User: How can an antibody grip a patch of beta strands that combines aromatic rings, hydrogen-bonding groups and a nearby positive charge? The target is a bacterial addiction module toxin of the HicA family.

Target: MGRLAGFDYRTVSRRLKKFGFEFCWQAAGSHEIWFCRKSGRYTTIPNHPGDLPEGTLRAILKQAGISPDEFLKK

Starting Fv: VH: QITLKESGPTLVKPTQTLTLTCTVSGFSLADYVFHWIRQPPGKALEWLGVIFSDGIISYNAAFMSRLTITKDNSKNQVVLTMNNMDPVDTATYYCARGGPSILTFGYWGQGTLVTVSS VL: DIQMTQSPSSLSASVGDRVTITCKASQDNRKGLAWYQQKPGKAPKLLIYDASSRYTGVPDRFSGSGYGTDFTFTISSLQPEDIATYFCQQYSKNTITFGQGTKLEIK

Predicted structure:
């Protein structure tokens, strides 16, 4: 069990907003593109029921330029 | 030096399939967002679709039944395929790298004119 | 789809003049609006993004403003090299559409 377990779409998107990310574009497969104008970074978030796999959340954070430590404090 | 260059046929017959290749240099294709846009002679630009860095795609609804966008990061190539070409599809076709807002176009290829006629 | 109505369709002005071009969106666009310059036979060049942010390398005489549905592009002091067609692009509400352009000529 890892530190990034137990986060669903609602929680992840809410925390990313605190880092300046906003919904940008609805893509295929219920994937959403979220963009931060301040950093120029974007990341892709799947919007479906249930908790995100830890590997998926780790990839989301890496693409967003957010460390797991920073994410967990929010 | 960042460059994008479109290549492919300049003349296509009605009903044929168009394949255009955008070859990029000066940066890693894997890290950026790419768009295809076209401009019919004397008319406004039309956005065709986008491929994001992770390979997620979105197409303009008006064209989506005829479009495929793919990329090959190892070859630095983004490919547009458009089926069932018609004379109204005559246009200059551009590839572009996403700009500061990823949905704007900061770097453009020179464009390639594709004429669709018998 | 969001329709972009651009005004005027053509414009003639003298070197040194202040030039203003407008785009009106059919729906709330927030600040998802960009401006481009296109010279004959060339690809467009990005000038302004997010309604008012100047792209890298773009001279200070080019500016943009607006939010929602009404957007303005301004050249504060027209230069001879500014002869081109100018057009807007919206990129909100899961769509990308372009204005039909304003052809700018110098008297």
């Amino acid at each position: 069990m890892g530190r990034l377990a137990g986060f669903d779409y609602r929680t992840v998107s809410r925390r990313l907003k605190k880092f300046g990310f906003e919904f940008c574009w609805q893509a295929a497969g219920s994937h959403e593109i979220w963009f931060c104008r301040k950093s120029g970074r974007y990341t892709t978030i799947p919007n479906h029921p249930g908790d995100l796999p830890e590997g998926t959340l780790r990839a989301i954070l890496k693409q967003a330029g957010i460390s797991p430590d920073e994410f967990l404090k929010k | 030096q960042i460059t994008l260059k479109e290549s492919g046929p300049t003349l296509v017959k009605p009903t044929q399939t168009l394949t255009l290749t955008c070859t990029v240099s000066g940066f890693s294709l894997a890290d950026y967002v790419f768009h295809w846009i076209r401009q019919p002679p004397g008319k406004a630009l039309e956005w065709l679709g986008v491929i994001f860095s992770d390979g997620i795609i979105s197409y303009n609804a008006a064209f989506m039944s005829r479009l495929t966008i793919t990329k090959d990061n190892s070859k630095n190539q983004v490919v547009l395929t458009m089926n069932n070409m018609d004379p109204v599809d005559t246009a200059t076709y551009y590839c572009a790298r996403g700009g500061p807002s990823i949905l704007t176009f900061g770097y453009w290829g020179q464009g390639t004119l594709v004429t669709v006629s018998s | 789809d969001i329709q972009m109505t651009q005004s005027p369709s053509s414009l003639s002005a003298s070197v040194g003049d202040r030039v203003t071009i407008t785009c009106k969106a059919s729906q709330d666009n927030r600040k998802g609006l960009a401006w481009y310059q296109q010279k004959p036979g060339k690809a467009p060049k990005l000038l302004i993004y997010d309604a008012s942010s100047r792209y890298t390398g773009v001279p200070d005489r080019f500016s943009g403003s607006g939010y929602g549905t009404d957007f303005t592009f301004t050249i504060s002091s027209l230069q001879p090299e500014d002869i081109a067609t100018y057009f807007c692009q919206q990129y909100s509400k899961n769509t990308i559409t372009f204005g039909q352009g304003t052809k700018l000529e110098i008297k």

Expert: It must cover the rings while satisfying the polar groups it buries. All structures and binding effects here are model predictions, so experiments could disagree. H: and L: mark the antibody's heavy and light chains, target residues have no prefix, and numbering is sequential along each chain. Each variant is compared with the reference, the best design so far.

User: Is the effect of H:I102→P on affinity positive, negative, or null?

Expert: About null, as predicted, so the reference stays. In CDR-H3, proline covers C24, F35 and Y42 as isoleucine does. It adds a backbone hydrogen bond to Y42, and H:I56 reaches I33 and T44, without evident benefit.

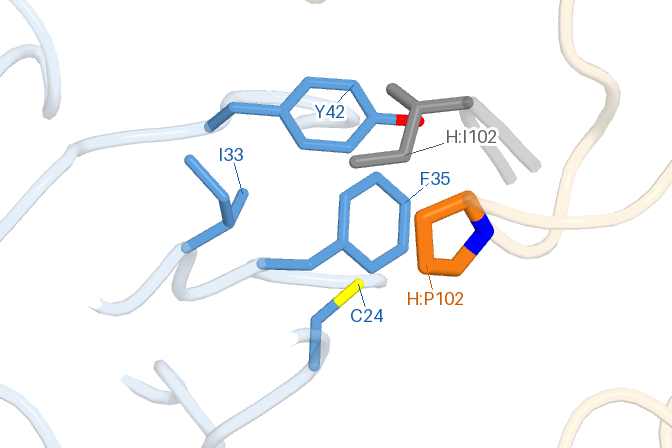
H:I102→P, with the old side chain gray, the new orange, and target residues C24, I33, F35 and Y42 blue. Dashes in these pictures mark polar contacts in a single prediction; some don't hold up in repeat predictions, and the text doesn't count them.

User: What's the verdict on H:S58→T, H:L103→Y, L:K31→D and L:I96→V?

Expert: Unfavorable: much weaker predicted binding. In the reference, H:S58, H:L103 and L:I96 all touch W25, while L:K31 lies against R37. The variant has no reliable placement. Disturbing W25's surroundings may be responsible, but no single change is isolated.

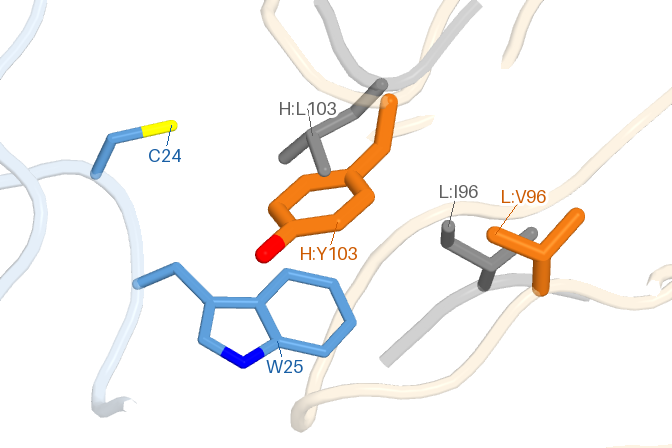
H:L103→Y and L:I96→V beside C24 and W25.

User: What would you expect L:R30→S to do to binding?

Expert: Probably nothing, and it is not kept. Neither side chain holds a steady target contact from this CDR-L1 position.

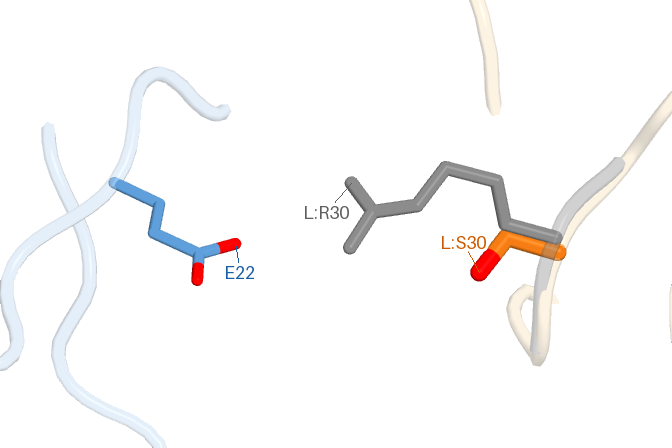
L:R30→S with target E22.

User: Evaluate H:S58→P: better binder, worse, or equivalent?

Expert: A far worse binder, by prediction. This CDR-H2 serine rests against W25 and hydrogen-bonds to it. Proline removes the hydroxyl and constrains the backbone. Either could matter, though its own contacts are uncertain.

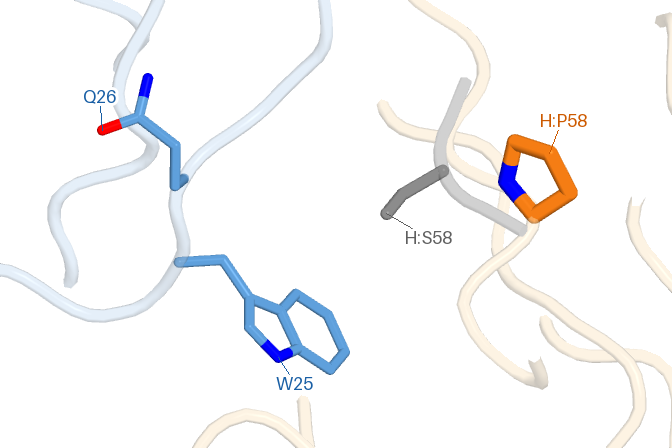
H:S58→P beside W25 and Q26.

User: How do H:S53→D, H:S101→N, H:L103→F and L:D50→K affect affinity?

Expert: The computed effect is strongly negative, with no dependable pose. In the reference, H:S53 hydrogen-bonds to Y42, H:S101 grazes F35, H:L103 covers C24 and W25, and L:D50 forms a salt bridge with R37. Turning that attraction into repulsion is one plausible cause.

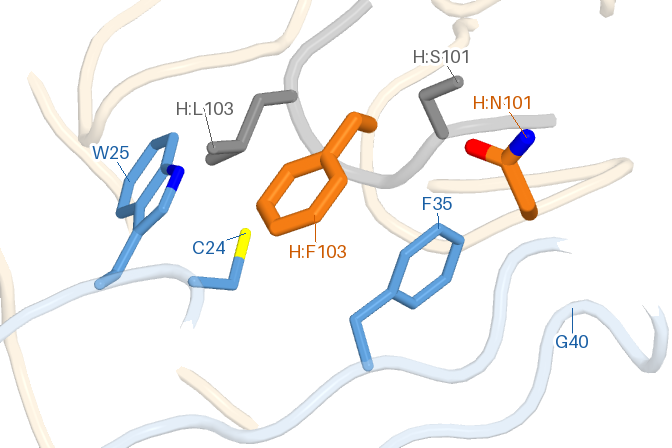
H:L103→F and H:S101→N with C24, W25 and F35.

User: What's the verdict on H:F52→L?

Expert: Unfavorable: modelled binding is much weaker. The CDR-H2 phenylalanine spans W25, I33 and Y42. The variant cannot be placed confidently, but leucine, although hydrophobic, probably cannot replace that broad, flat surface.

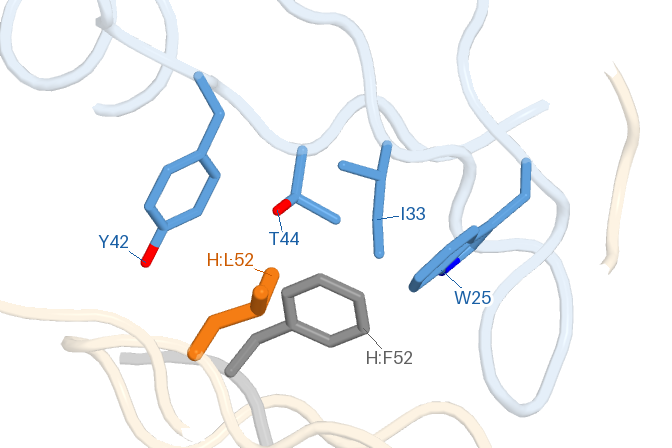
H:F52→L among W25, I33, Y42 and T44.

User: What should H:V33→I with H:I57→L do to binding?

Expert: Probably strengthen it, and this variant becomes the reference. In CDR-H1, H:I33 keeps the Y42 contact with a larger side chain. H:I57 only brushes A27 and A28, whereas H:L57 makes a backbone-to-backbone hydrogen bond with A28. Fuller packing or a better-seated backbone could explain the gain.

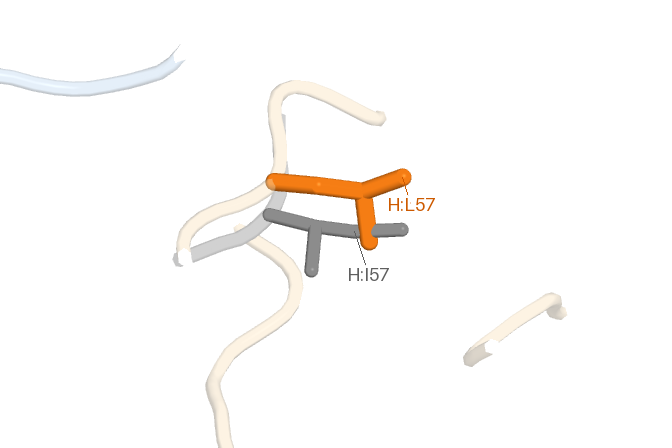
H:I57→L, with no target residue near enough to draw.

User: Evaluate H:I33→T, H:P100→G, H:L103→Y and L:D50→R.

Expert: A much worse predicted binder, whose placement is unresolved. The original residues respectively touch Y42, graze F35, cover W25 and pair with R37. Arginine may repel R37, glycine may loosen CDR-H3, and the new hydroxyls may suit the aromatic patch poorly.

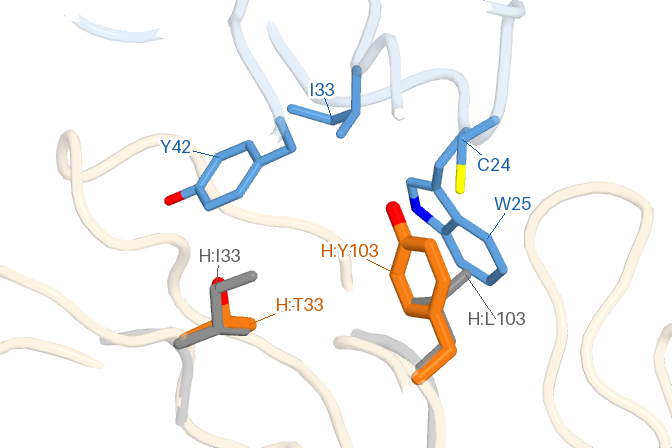
H:L103→Y and H:I33→T, overlaid on the reference pose, with C24, W25, I33 and Y42.

User: Are H:S53→R, H:I56→V, H:I102→F and L:I96→Y together positive, negative, or null?

Expert: Strongly negative for predicted affinity. Yet all four make contact: H:R53 lies on Y42 and bonds to its backbone, H:V56 adds T44 to H31, H:F102 adds I33, and L:Y96 retains W25. One of serine's hydrogen-bonding interactions with Y42 goes, and H:F52 leaves W25. Extra bulk may disturb the fit, but the contacts hardly explain so large a drop.

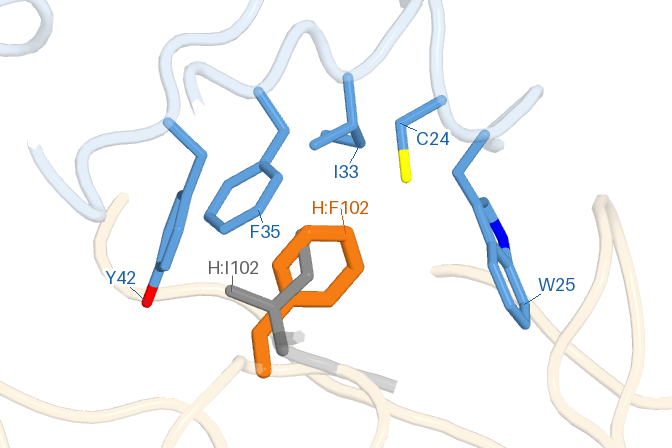
H:I102→F among C24, W25, I33, F35 and Y42.

User: What's the verdict on H:S58→F with L:K31→E?

Expert: Unfavorable: far weaker computed binding, without a trustworthy pose. Glutamate should relieve lysine's repulsion of R37, so suspicion falls on phenylalanine, which is bulky and cannot keep serine's hydrogen bond to W25.

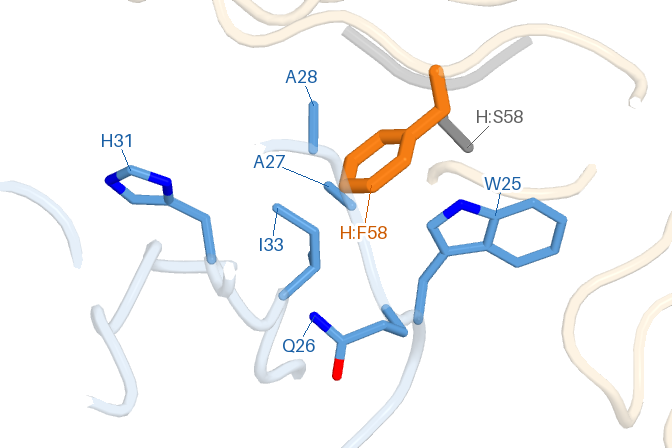
H:S58→F, overlaid on the reference pose, near W25, Q26, A27 and A28.

User: What would you expect from L:N94→T?

Expert: Probably much weaker binding. This CDR-L3 asparagine lies against W25 and Q26 and hydrogen-bonds to the Q26 backbone. Threonine scarcely reaches either, suggesting that polarity needs the right length and geometry here.

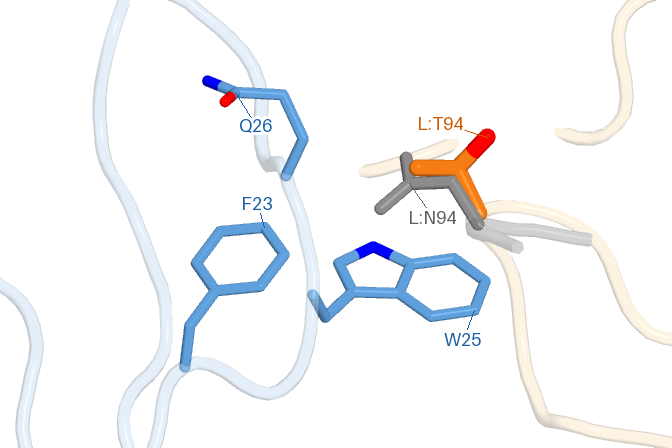
L:N94→T beside F23, W25 and Q26.

User: Evaluate H:S53→I with H:D54→S.

Expert: A worse binder, as modelled. Isoleucine trades serine's hydrogen bonding with Y42 for packing, and the shorter H:S54 loses aspartate's hydrogen bond to T44. Nonpolar contact apparently fails to repay those losses.

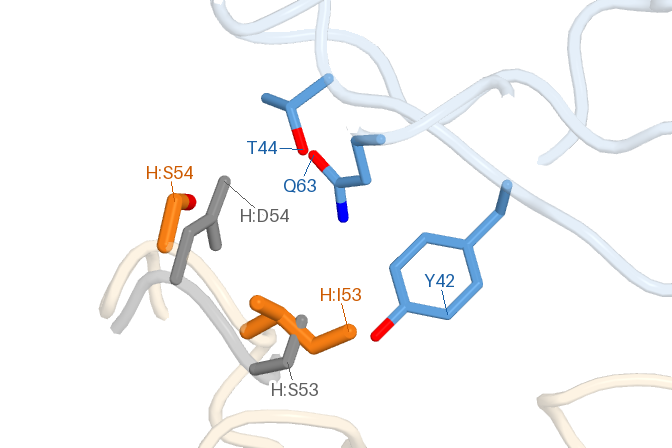
H:S53→I and H:D54→S with Y42, T44 and Q63.

User: Is H:L103→M positive, negative, or null?

Expert: Positive for predicted affinity, so it joins the reference. Both side chains touch W25, and unbranched, flexible methionine may follow the ring more closely. The contacts alone do not explain the gain, since H:F52 and H:S58 both stop packing against W25.

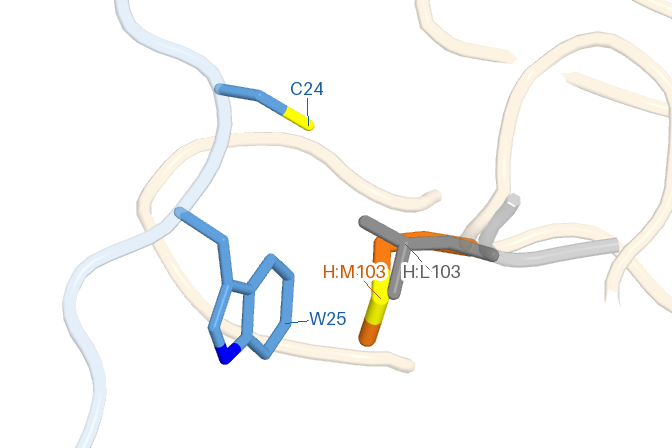
H:L103→M beside C24 and W25.

User: What's the verdict on H:I56→V, H:S101→R, H:I102→P and L:K31→D?

Expert: Favorable: stronger predicted binding, and all four carry forward. L:D31 replaces a like charge near R37 with a salt bridge. H:R101 lies against F35, which serine only skims, although it brings its own positive charge near R37. H:V56 keeps H31, while H:P102 keeps C24 and F35 but loses Y42. The salt bridge is an appealing explanation, but its contribution is not isolated.

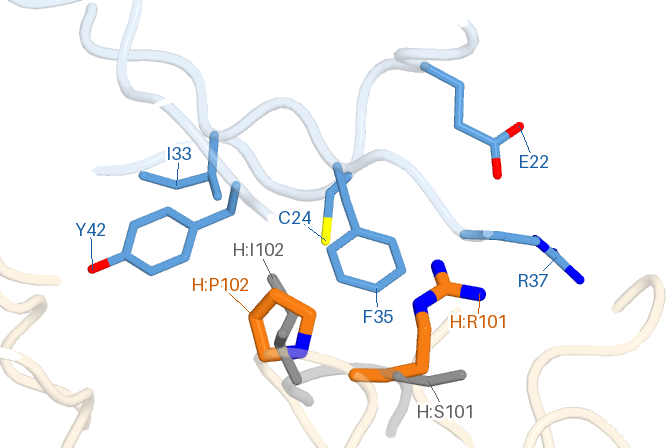
H:I102→P and H:S101→R with C24, F35, R37 and Y42.

User: What should L:N94→M do to binding?

Expert: Probably weaken it. Methionine still touches Q26 but loses W25 and the hydrogen bond to the Q26 backbone, while H:R101 gains contact with R37. As with threonine, the missing amide seems to matter.

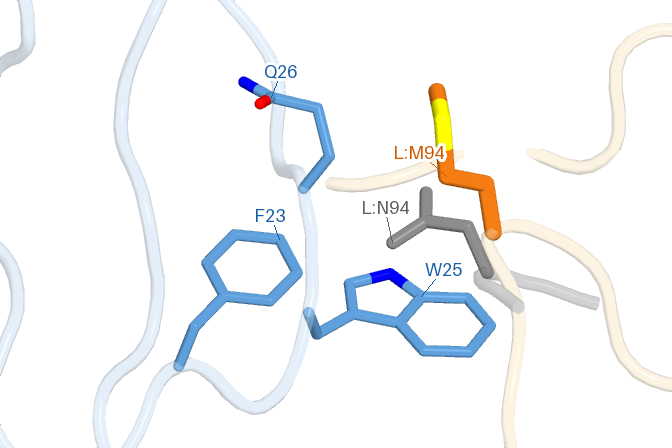
L:N94→M beside F23, W25 and Q26.

User: Evaluate H:F52→L, H:S58→W, H:P102→F and L:I96→R.

Expert: A far worse predicted binder, with no clear binding arrangement. In the reference, H:F52 covers I33 and Y42, H:P102 covers C24 and F35, and H:S58 and L:I96 meet W25. H:F52→L is already unfavorable alone, and bulk and charge around W25 may add to the harm.

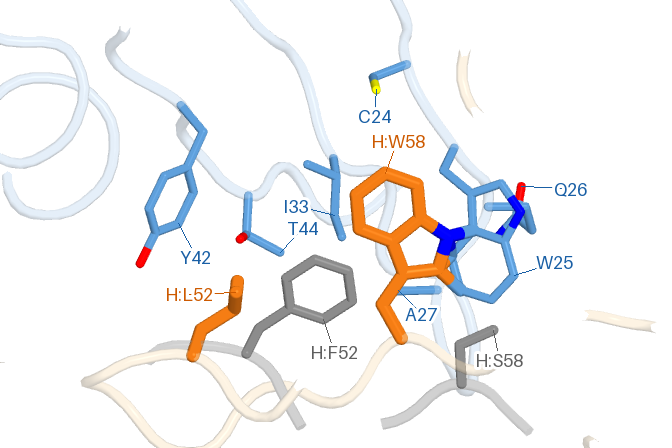
H:S58→W and H:F52→L with W25, A27, I33 and Y42.

User: Is H:S53→L with H:M103→F positive, negative, or null?

Expert: Strongly negative for computed affinity. Leucine touches Y42 without serine's hydrogen bonding, while phenylalanine reaches C24 as well as W25. H:I33 gains a backbone hydrogen bond to Y42, and H:S58 and H:R101 settle against W25 and R37 respectively. The lost hydroxyl or the rigid ring may outweigh these additions.

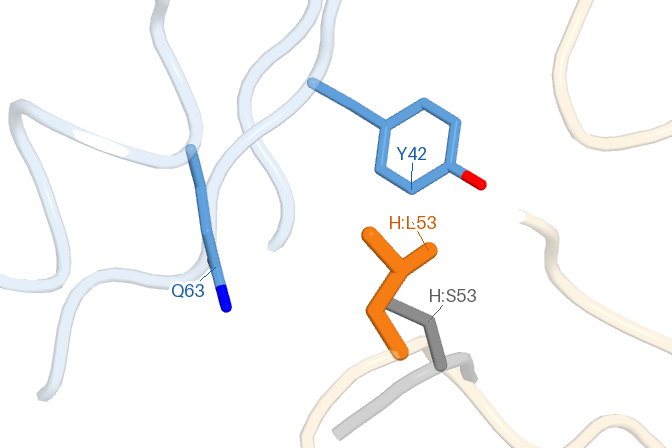
H:S53→L beside Y42 and Q63.

User: Which design is best overall, and what does this target want?

Expert: The best carries H:V33→I, H:I56→V, H:I57→L, H:S101→R, H:I102→P, H:L103→M and L:K31→D. It is predicted to bind far better than the start, with a confidently modelled interface.

Final Fv: VH: QITLKESGPTLVKPTQTLTLTCTVSGFSLADYIFHWIRQPPGKALEWLGVIFSDGVLSYNAAFMSRLTITKDNSKNQVVLTMNNMDPVDTATYYCARGGPRPMTFGYWGQGTLVTVSS VL: DIQMTQSPSSLSASVGDRVTITCKASQDNRDGLAWYQQKPGKAPKLLIYDASSRYTGVPDRFSGSGYGTDFTFTISSLQPEDIATYFCQQYSKNTITFGQGTKLEIK

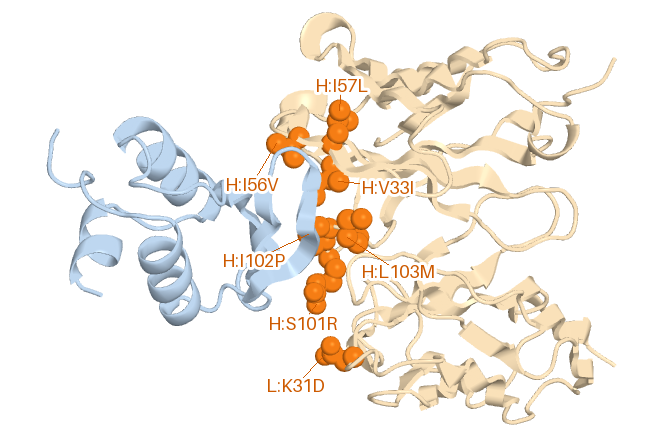
The final complex, with the target pale blue, the binder pale orange, and changed side chains as orange spheres.

The predictions favor fitted nonpolar cover for the aromatic patch: H:W47, flexible H:M103 and L:I96 around W25, aromatic H:F52 and aliphatic H:I33 on Y42, and H:P102 on C24 and F35. H:R101 and H:V56 extend the cover over F35 and H31.

They also favor precise hydrogen bonds from compact polar side chains: H:S53 to Y42, H:D54 to T44, H:S58 to W25, and L:N94 to the Q26 backbone. The H:L57 backbone pairs with A28, and acidic L:D31 and L:D50 meet R37.

Single changes argue against replacing L:N94, removing the H:F52 ring, or putting proline at H:58. Combined changes argue, less directly, against other replacements of H:S58 or H:S53, aromatics at H:103, and positive charge at L:50. On this surface, extra bulk and extra contacts do not reliably improve predicted binding.